# Designing a minibinder for a PRD domain-containing protein

The target is a PRD domain-containing protein from Propionibacteriales.

Target sequence: MSASRFVTHLRYVFARIDRRVQIDDTPHALVHSISETYPDEMATAQRIAYLVQVGLRASITGDETAFVALHVARLVKDVRGLERQPGHGGRAEGRT

Starting binder sequence: MSAVERVLEESRDAPPAERAILVVAAGSVLRLAAGSMSRAERKRAARRLLRVAEELLRRLPPSPVSESVREVKREAERIVEAP

All structures here are predicted, and every outcome is computed from them rather than measured.

## D13E

Q: What follows from lengthening Asp13, in the binder's first helix, to glutamate?

A: D13E is predicted to be tolerated. Asp13 only grazes target Arg11, and the longer Glu13, with the same charge, finds no lasting partner. The starting design remains the parent sequence, against which each variant is compared until one improves on it.

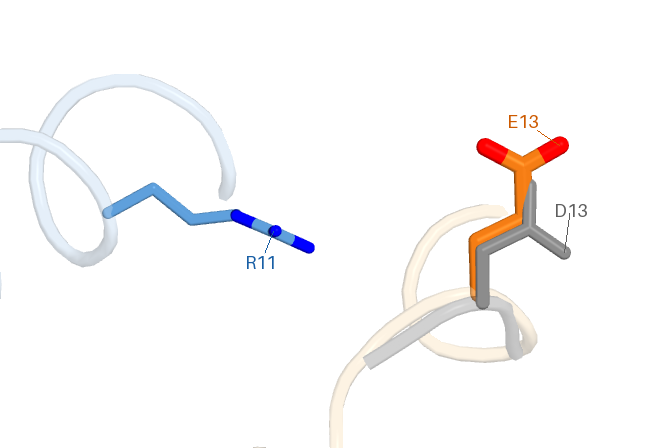
D13E beside target Arg11, with the old side chain gray, the new one orange and the target's residues blue. Here and below, any dashes link polar atoms that lie close in one sampled model; some don't hold up in repeat predictions, and the text doesn't count them.

## E10W + M37I

Q: How does the binder fare with tryptophan in its first helix and isoleucine in the loop after the second?

A: Computed binding goes down sharply, and the pair is dropped. Trp10 still lies against target Ser4 and Val7 but loses the hydrogen bond Glu10 makes to Ser4. Ile37 touches target Val79, as methionine does. The bulky ring may fit poorly, though either change could be responsible.

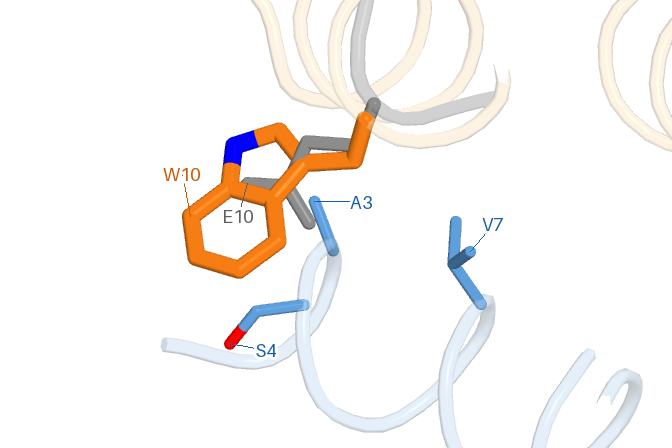
E10W with target Ala3, Ser4 and Val7.

## A33F

Q: What does phenylalanine do in place of Ala33, in the binder's second helix?

A: A33F is predicted to destabilize the complex severely and is discarded. Ala33 rests its methyl group on target Val79. With phenylalanine, the binder cannot be placed reliably, so there are no new contacts to read. A plausible inference is that the ring has too little room.

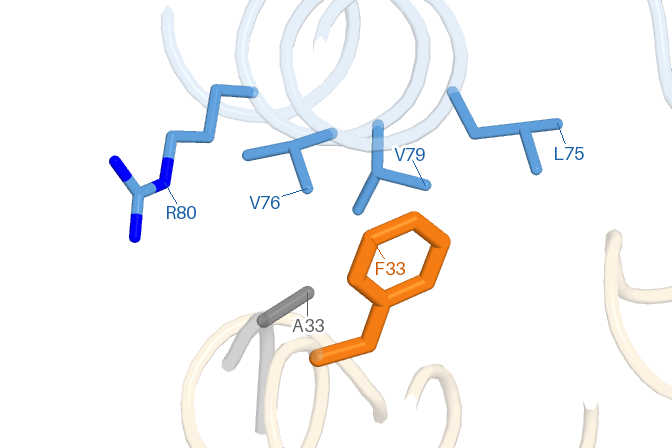
A33F with target Leu75, Val76, Val79 and Arg80.

## E18D + M37A

Q: What if binder Glu18, in the second helix, and the loop residue Met37 both get shorter?

A: The variant is predicted to be damaging, so the parent sequence stays. Glu18 reaches target Phe14 and Leu56, whereas Asp18 reaches only Phe14. Ala37 gives up target Val79, and binder Pro64 leaves target Tyr50. Reduced nonpolar coverage may be the cost, but the changes cannot be weighed separately.

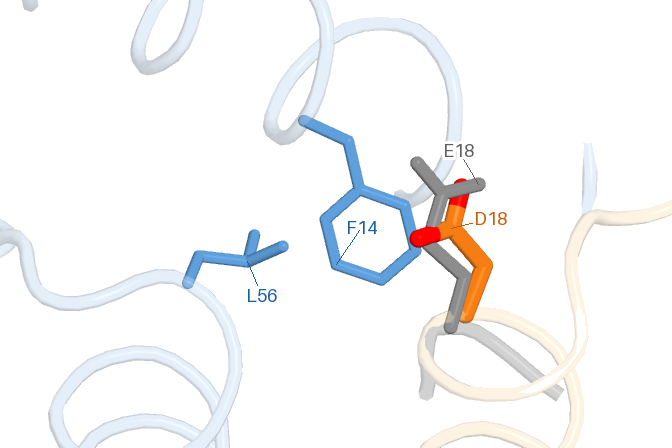
E18D with target Phe14 and Leu56.

## M37Q

Q: What happens when the binder's loop carries glutamine at position 37?

A: Computed binding is about unchanged, and Met37 is retained. Glutamine lies against target Val79 just as methionine does. The two have similar reach, which suggests that this position need not be strictly hydrophobic.

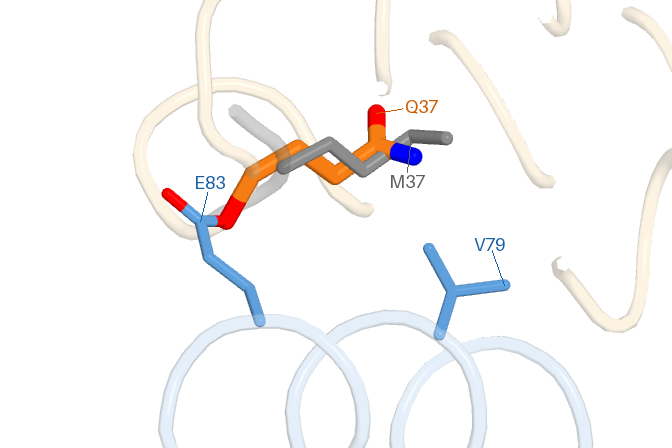
M37Q with target Val79 and Glu83.

## E18D + S68D

Q: What comes of placing aspartates in both the second and fourth helices of the binder?

A: This pair is predicted to be highly damaging and is rejected. Asp18 again keeps target Phe14 and loses Leu56. Asp68 retains serine's contact with target Leu51 and adds a salt bridge to target Arg47. That bridge does not rescue the variant, perhaps because holding a charge against leucine means shedding water at a cost. Asp18 may share the blame.

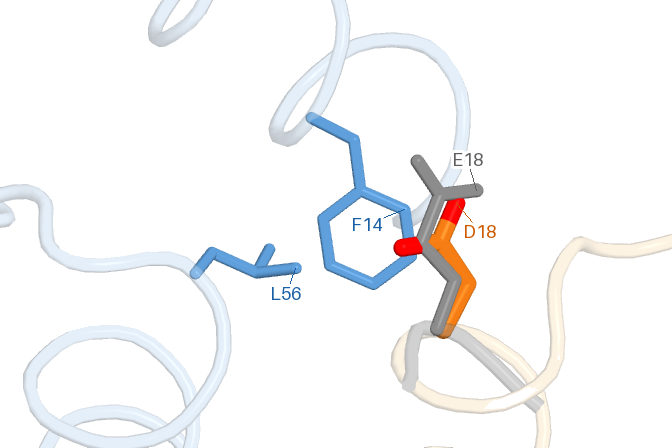
E18D with target Phe14 and Leu56.

## A17M + E18S

Q: Early in the binder's second helix, what is the effect of enlarging one residue and shrinking its neighbor?

A: A17M + E18S is predicted to be tolerated, leaving the parent sequence in place. Ala17 scarcely reaches target Gly55 and Leu56, while Met17 settles against both. Ser18 keeps target Phe14 but lets go of Leu56. Methionine may make up for that loss, a compensation the Asp18 variants lack.

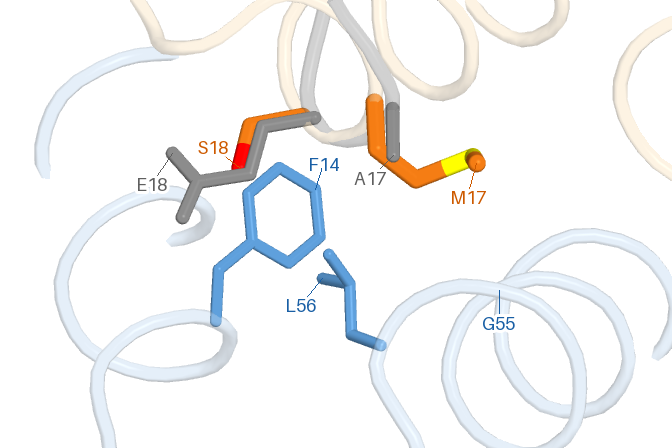
A17M + E18S with target Phe14, Gly55 and Leu56.

## S68V

Q: How does valine compare with serine at position 68 of the binder's fourth helix?

A: Computed binding goes up, and S68V becomes the parent sequence. Serine touches target Leu51, and valine touches Tyr50 as well. A nonpolar side chain probably suits this leucine and aromatic ring better than a hydroxyl or a carboxylate. Elsewhere, binder Ala17 gains target Gly55, and binder Ile21 takes over from Ala25 against target Ile48.

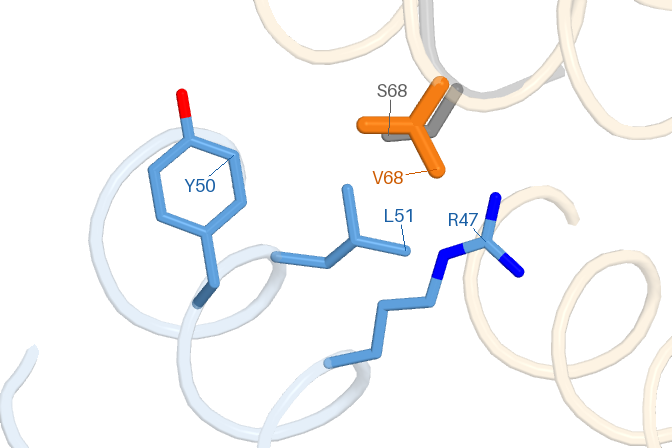
S68V with target Arg47, Tyr50 and Leu51.

## R6Y + L32I

Q: What results from tyrosine in the binder's first helix together with isoleucine in its second?

A: The combination is predicted to destabilize the complex and is not kept. Tyr6 adds target Ser4 to arginine's contact with target Ala3, while binder Glu10 loses Ser4, hydrogen bond included. Ile32 preserves leucine's contacts with target Asp40, Glu41 and Val76, and the backbone hydrogen bond to Arg80. Tyrosine may displace Glu10, or isoleucine may suit the helix less well; the contacts do not decide.

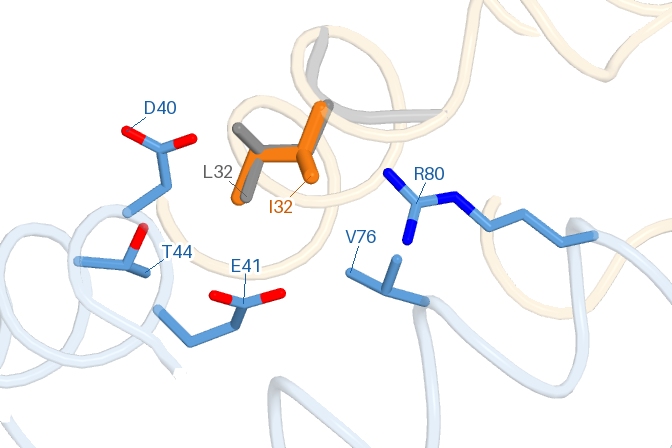
L32I with target Asp40, Glu41, Thr44, Val76 and Arg80.

## V65P

Q: What does proline do at binder position 65, near the start of the fourth helix?

A: V65P is predicted to be tolerated, and valine stays. Val65 touches target Leu51 and Val54, whereas proline keeps only Val54. A helix's first turn often accepts proline, and other binder residues also cover Leu51, which may explain the indifference.

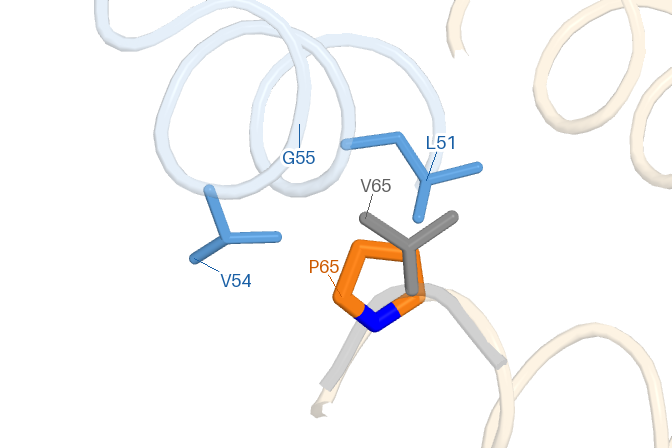
V65P with target Leu51, Val54 and Gly55.

## V29I + E71Y

Q: How does the complex respond to isoleucine in the binder's second helix and tyrosine in its fourth?

A: Computed binding goes down steeply, so neither change is carried forward. Val29 sits against target Leu75 and Val76, and Ile29 trades Val76 for target Phe6. Tyr71 loses glutamate's salt bridge to target Arg47 and finds no replacement. Binder Val68 also slips from target Tyr50. The missing charge pair is a likely contributor, though it is not isolated.

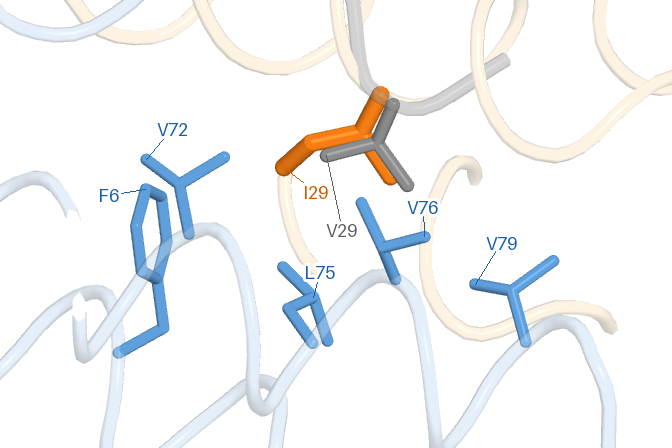
V29I with target Phe6, Val72, Leu75, Val76 and Val79.

## E10R + E71Q

Q: What if one binder glutamate turns positive and another turns neutral?

A: E10R + E71Q is predicted to be damaging and is set aside. Arg10 preserves the hydrogen bond to target Ser4 and the contact with target Val7. Gln71 still reaches target Arg47, but through a hydrogen bond instead of a salt bridge. Both variants that remove this negative charge suffer, suggesting that it matters, although each carries another change.

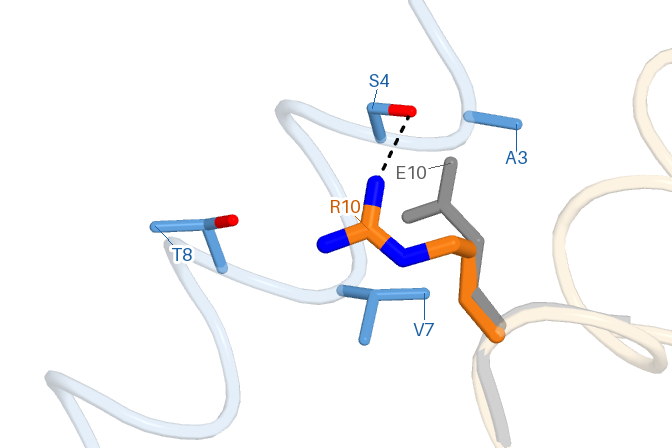
E10R with target Ala3, Ser4, Val7 and Thr8.

## I21V + S36A

Q: What is the effect of trimming Ile21 and Ser36, both in the binder's second helix?

A: Computed binding holds roughly level, and the parent sequence stands. Val21 keeps target Phe14, Ile48 and Leu51 but no longer reaches Val52 or Leu56. Ala36 touches target Arg80 as serine does. Isoleucine's extra reach and serine's hydroxyl both seem dispensable, unless their effects cancel.

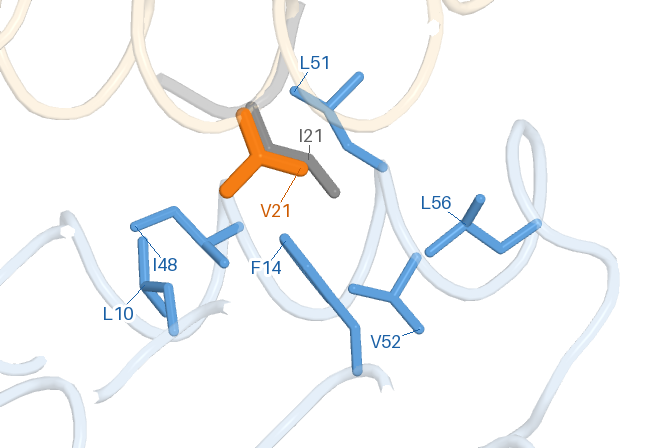
I21V with target Leu10, Phe14, Ile48, Leu51, Val52 and Leu56.

## A14E + L32Q

Q: What follows from glutamate in the binder's first loop and glutamine in its second helix?

A: The pair is predicted to stabilize the complex and becomes the parent sequence. Ala14 has no regular partner, whereas Glu14 lies along target Arg11 and forms a salt bridge with it. Gln32 keeps target Asp40, Val76 and the backbone hydrogen bond to Arg80, gives up Glu41, and adds a hydrogen bond to target Thr44. Each change supplies a polar partner for a polar target residue, so either or both may help.

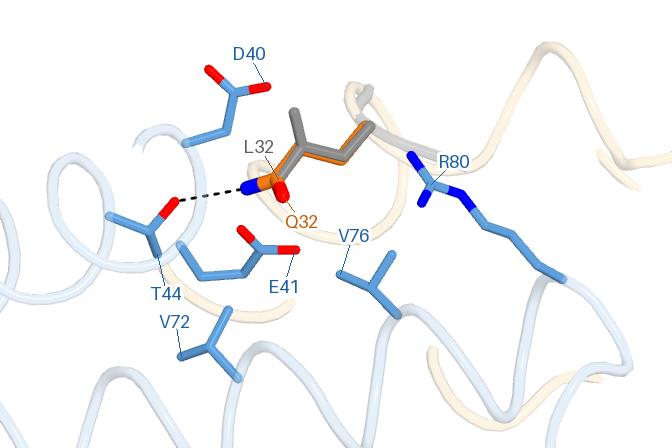
L32Q with target Asp40, Glu41, Thr44, Val72, Val76 and Arg80.

## A3E + V68I

Q: What do larger side chains at binder positions 3 and 68, in the first and fourth helices, accomplish?

A: They are predicted to be tolerated and are not adopted. Ala3 only brushes the target. Glu3 hydrogen-bonds to target Ser2 and the backbone of target Ser2 and Ala3, and touches target Ala3 and Leu75. Ile68 contacts target Tyr50 and Leu51, where valine in this parent sequence holds only Leu51. The added contacts do not explain the flat result.

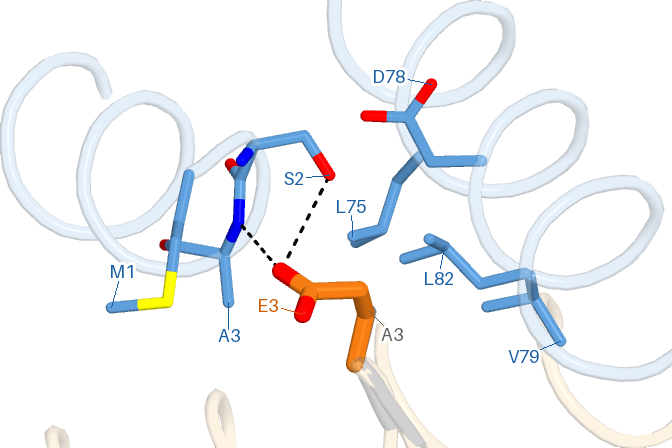
A3E with target Ser2, Ala3, Leu75, Asp78 and Val79.

## E10K + E14D

Q: What happens when binder position 10 reverses its charge and position 14 gets shorter?

A: Computed binding hardly moves, so the glutamates stay. Lys10 reproduces glutamate's contacts with target Ser4 and Val7, including the hydrogen bond to Ser4 and a backbone one to target Arg11. Asp14 keeps the salt bridge to Arg11 while losing the snug contact alongside it. Position 10 apparently does not require a negative charge, and either acid can serve at 14.

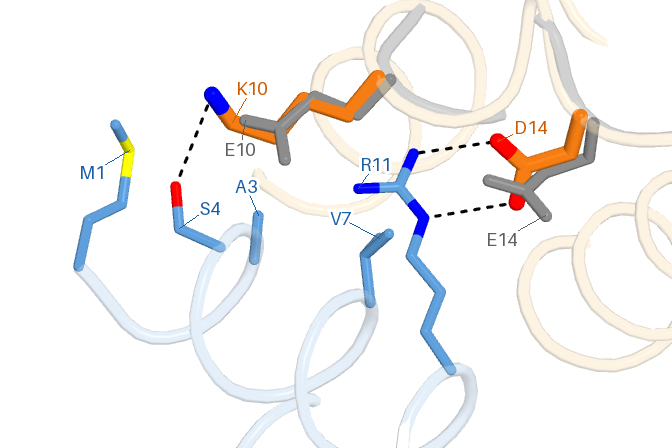
E10K + E14D with target Ala3, Ser4, Val7 and Arg11.

## E10L + A17L

Q: How does the binder fare with leucines at positions 10 and 17, in its first and second helices?

A: This variant is predicted to be advantageous and becomes the parent sequence. Leu10 gives up the hydrogen bonds to target Ser4 and Arg11 and rests against target Ala3 and Val7, so those bonds are evidently not essential. Ala17 touches only target Gly55, while Leu17 also covers Phe14, Leu51 and Leu56. Binder Glu18 loses Leu56, and binder Ser28 gains a hydrogen bond to target Thr44. Burying more nonpolar surface is a reasonable explanation, but neither leucine can take sole credit.

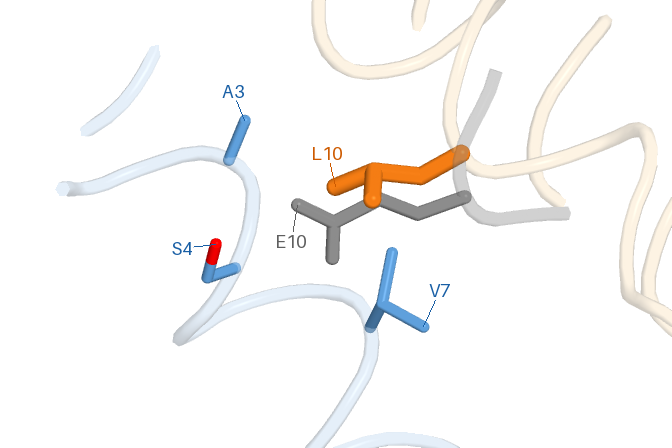
E10L with target Ala3, Ser4 and Val7.

## V29L

Q: What does leucine do in place of Val29, in the binder's second helix?

A: V29L is predicted to be tolerated, and valine is retained. Both side chains lie against target Leu75 and Val76. The site seems to accept a somewhat larger aliphatic residue without rewarding it.

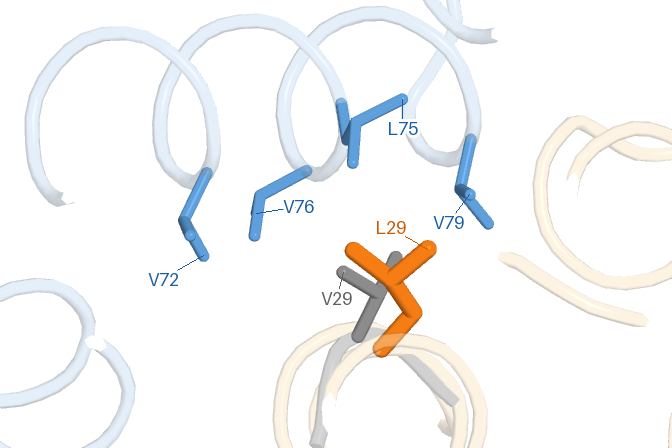
V29L with target Val72, Leu75, Val76 and Val79.

## What the target wants from a binder

The best design carries E10L + A14E + A17L + L32Q + S68V. Its computed binding is far above that of the starting design, and its interface is predicted with confidence.

Final binder sequence: MSAVERVLELSRDEPPLERAILVVAAGSVLRQAAGSMSRAERKRAARRLLRVAEELLRRLPPSPVSEVVREVKREAERIVEAP

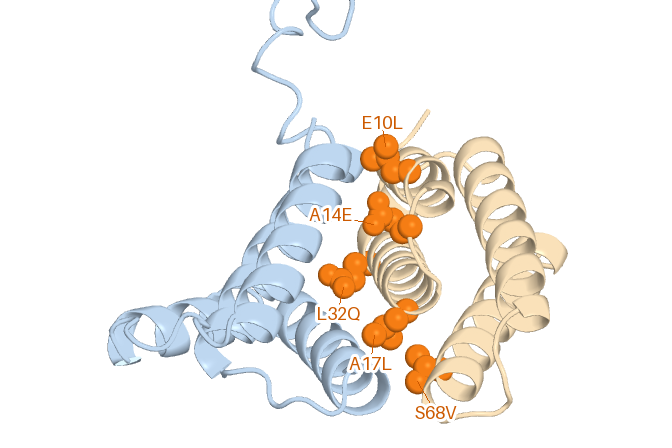
The whole final complex, with the target pale blue, the binder pale orange and side chains that differ from the start as orange spheres.

Q: Which positions carry the interface, and what do the predictions favor there?

A: They favor aliphatic side chains over the target's nonpolar surface. Binder Leu17, Ile21, Leu22, Val24 and Ala25 together cover target Phe6, Leu10, Phe14, Ile48, Leu51 and Leu56. Binder Val7 and Leu10 meet target Ala3, and valine or leucine at 29 meets target Leu75 and Val76. Position 68 favors valine or isoleucine against target Tyr50 and Leu51, and valine there is the only gain traced to a single change.

Polar target residues appear to want matching partners: an acid at binder position 14 for Arg11, glutamate at 71 for Arg47, and Ser28 and Gln32 for Thr44.

Q: What do the predictions advise avoiding?

A: The clearest warning is against a bulky ring at binder position 33, where alanine fits against target Val79. With less certainty, since these changes come in pairs, they disfavor tryptophan at 10, aspartate at 18 or 68, and removing the negative charge at 71.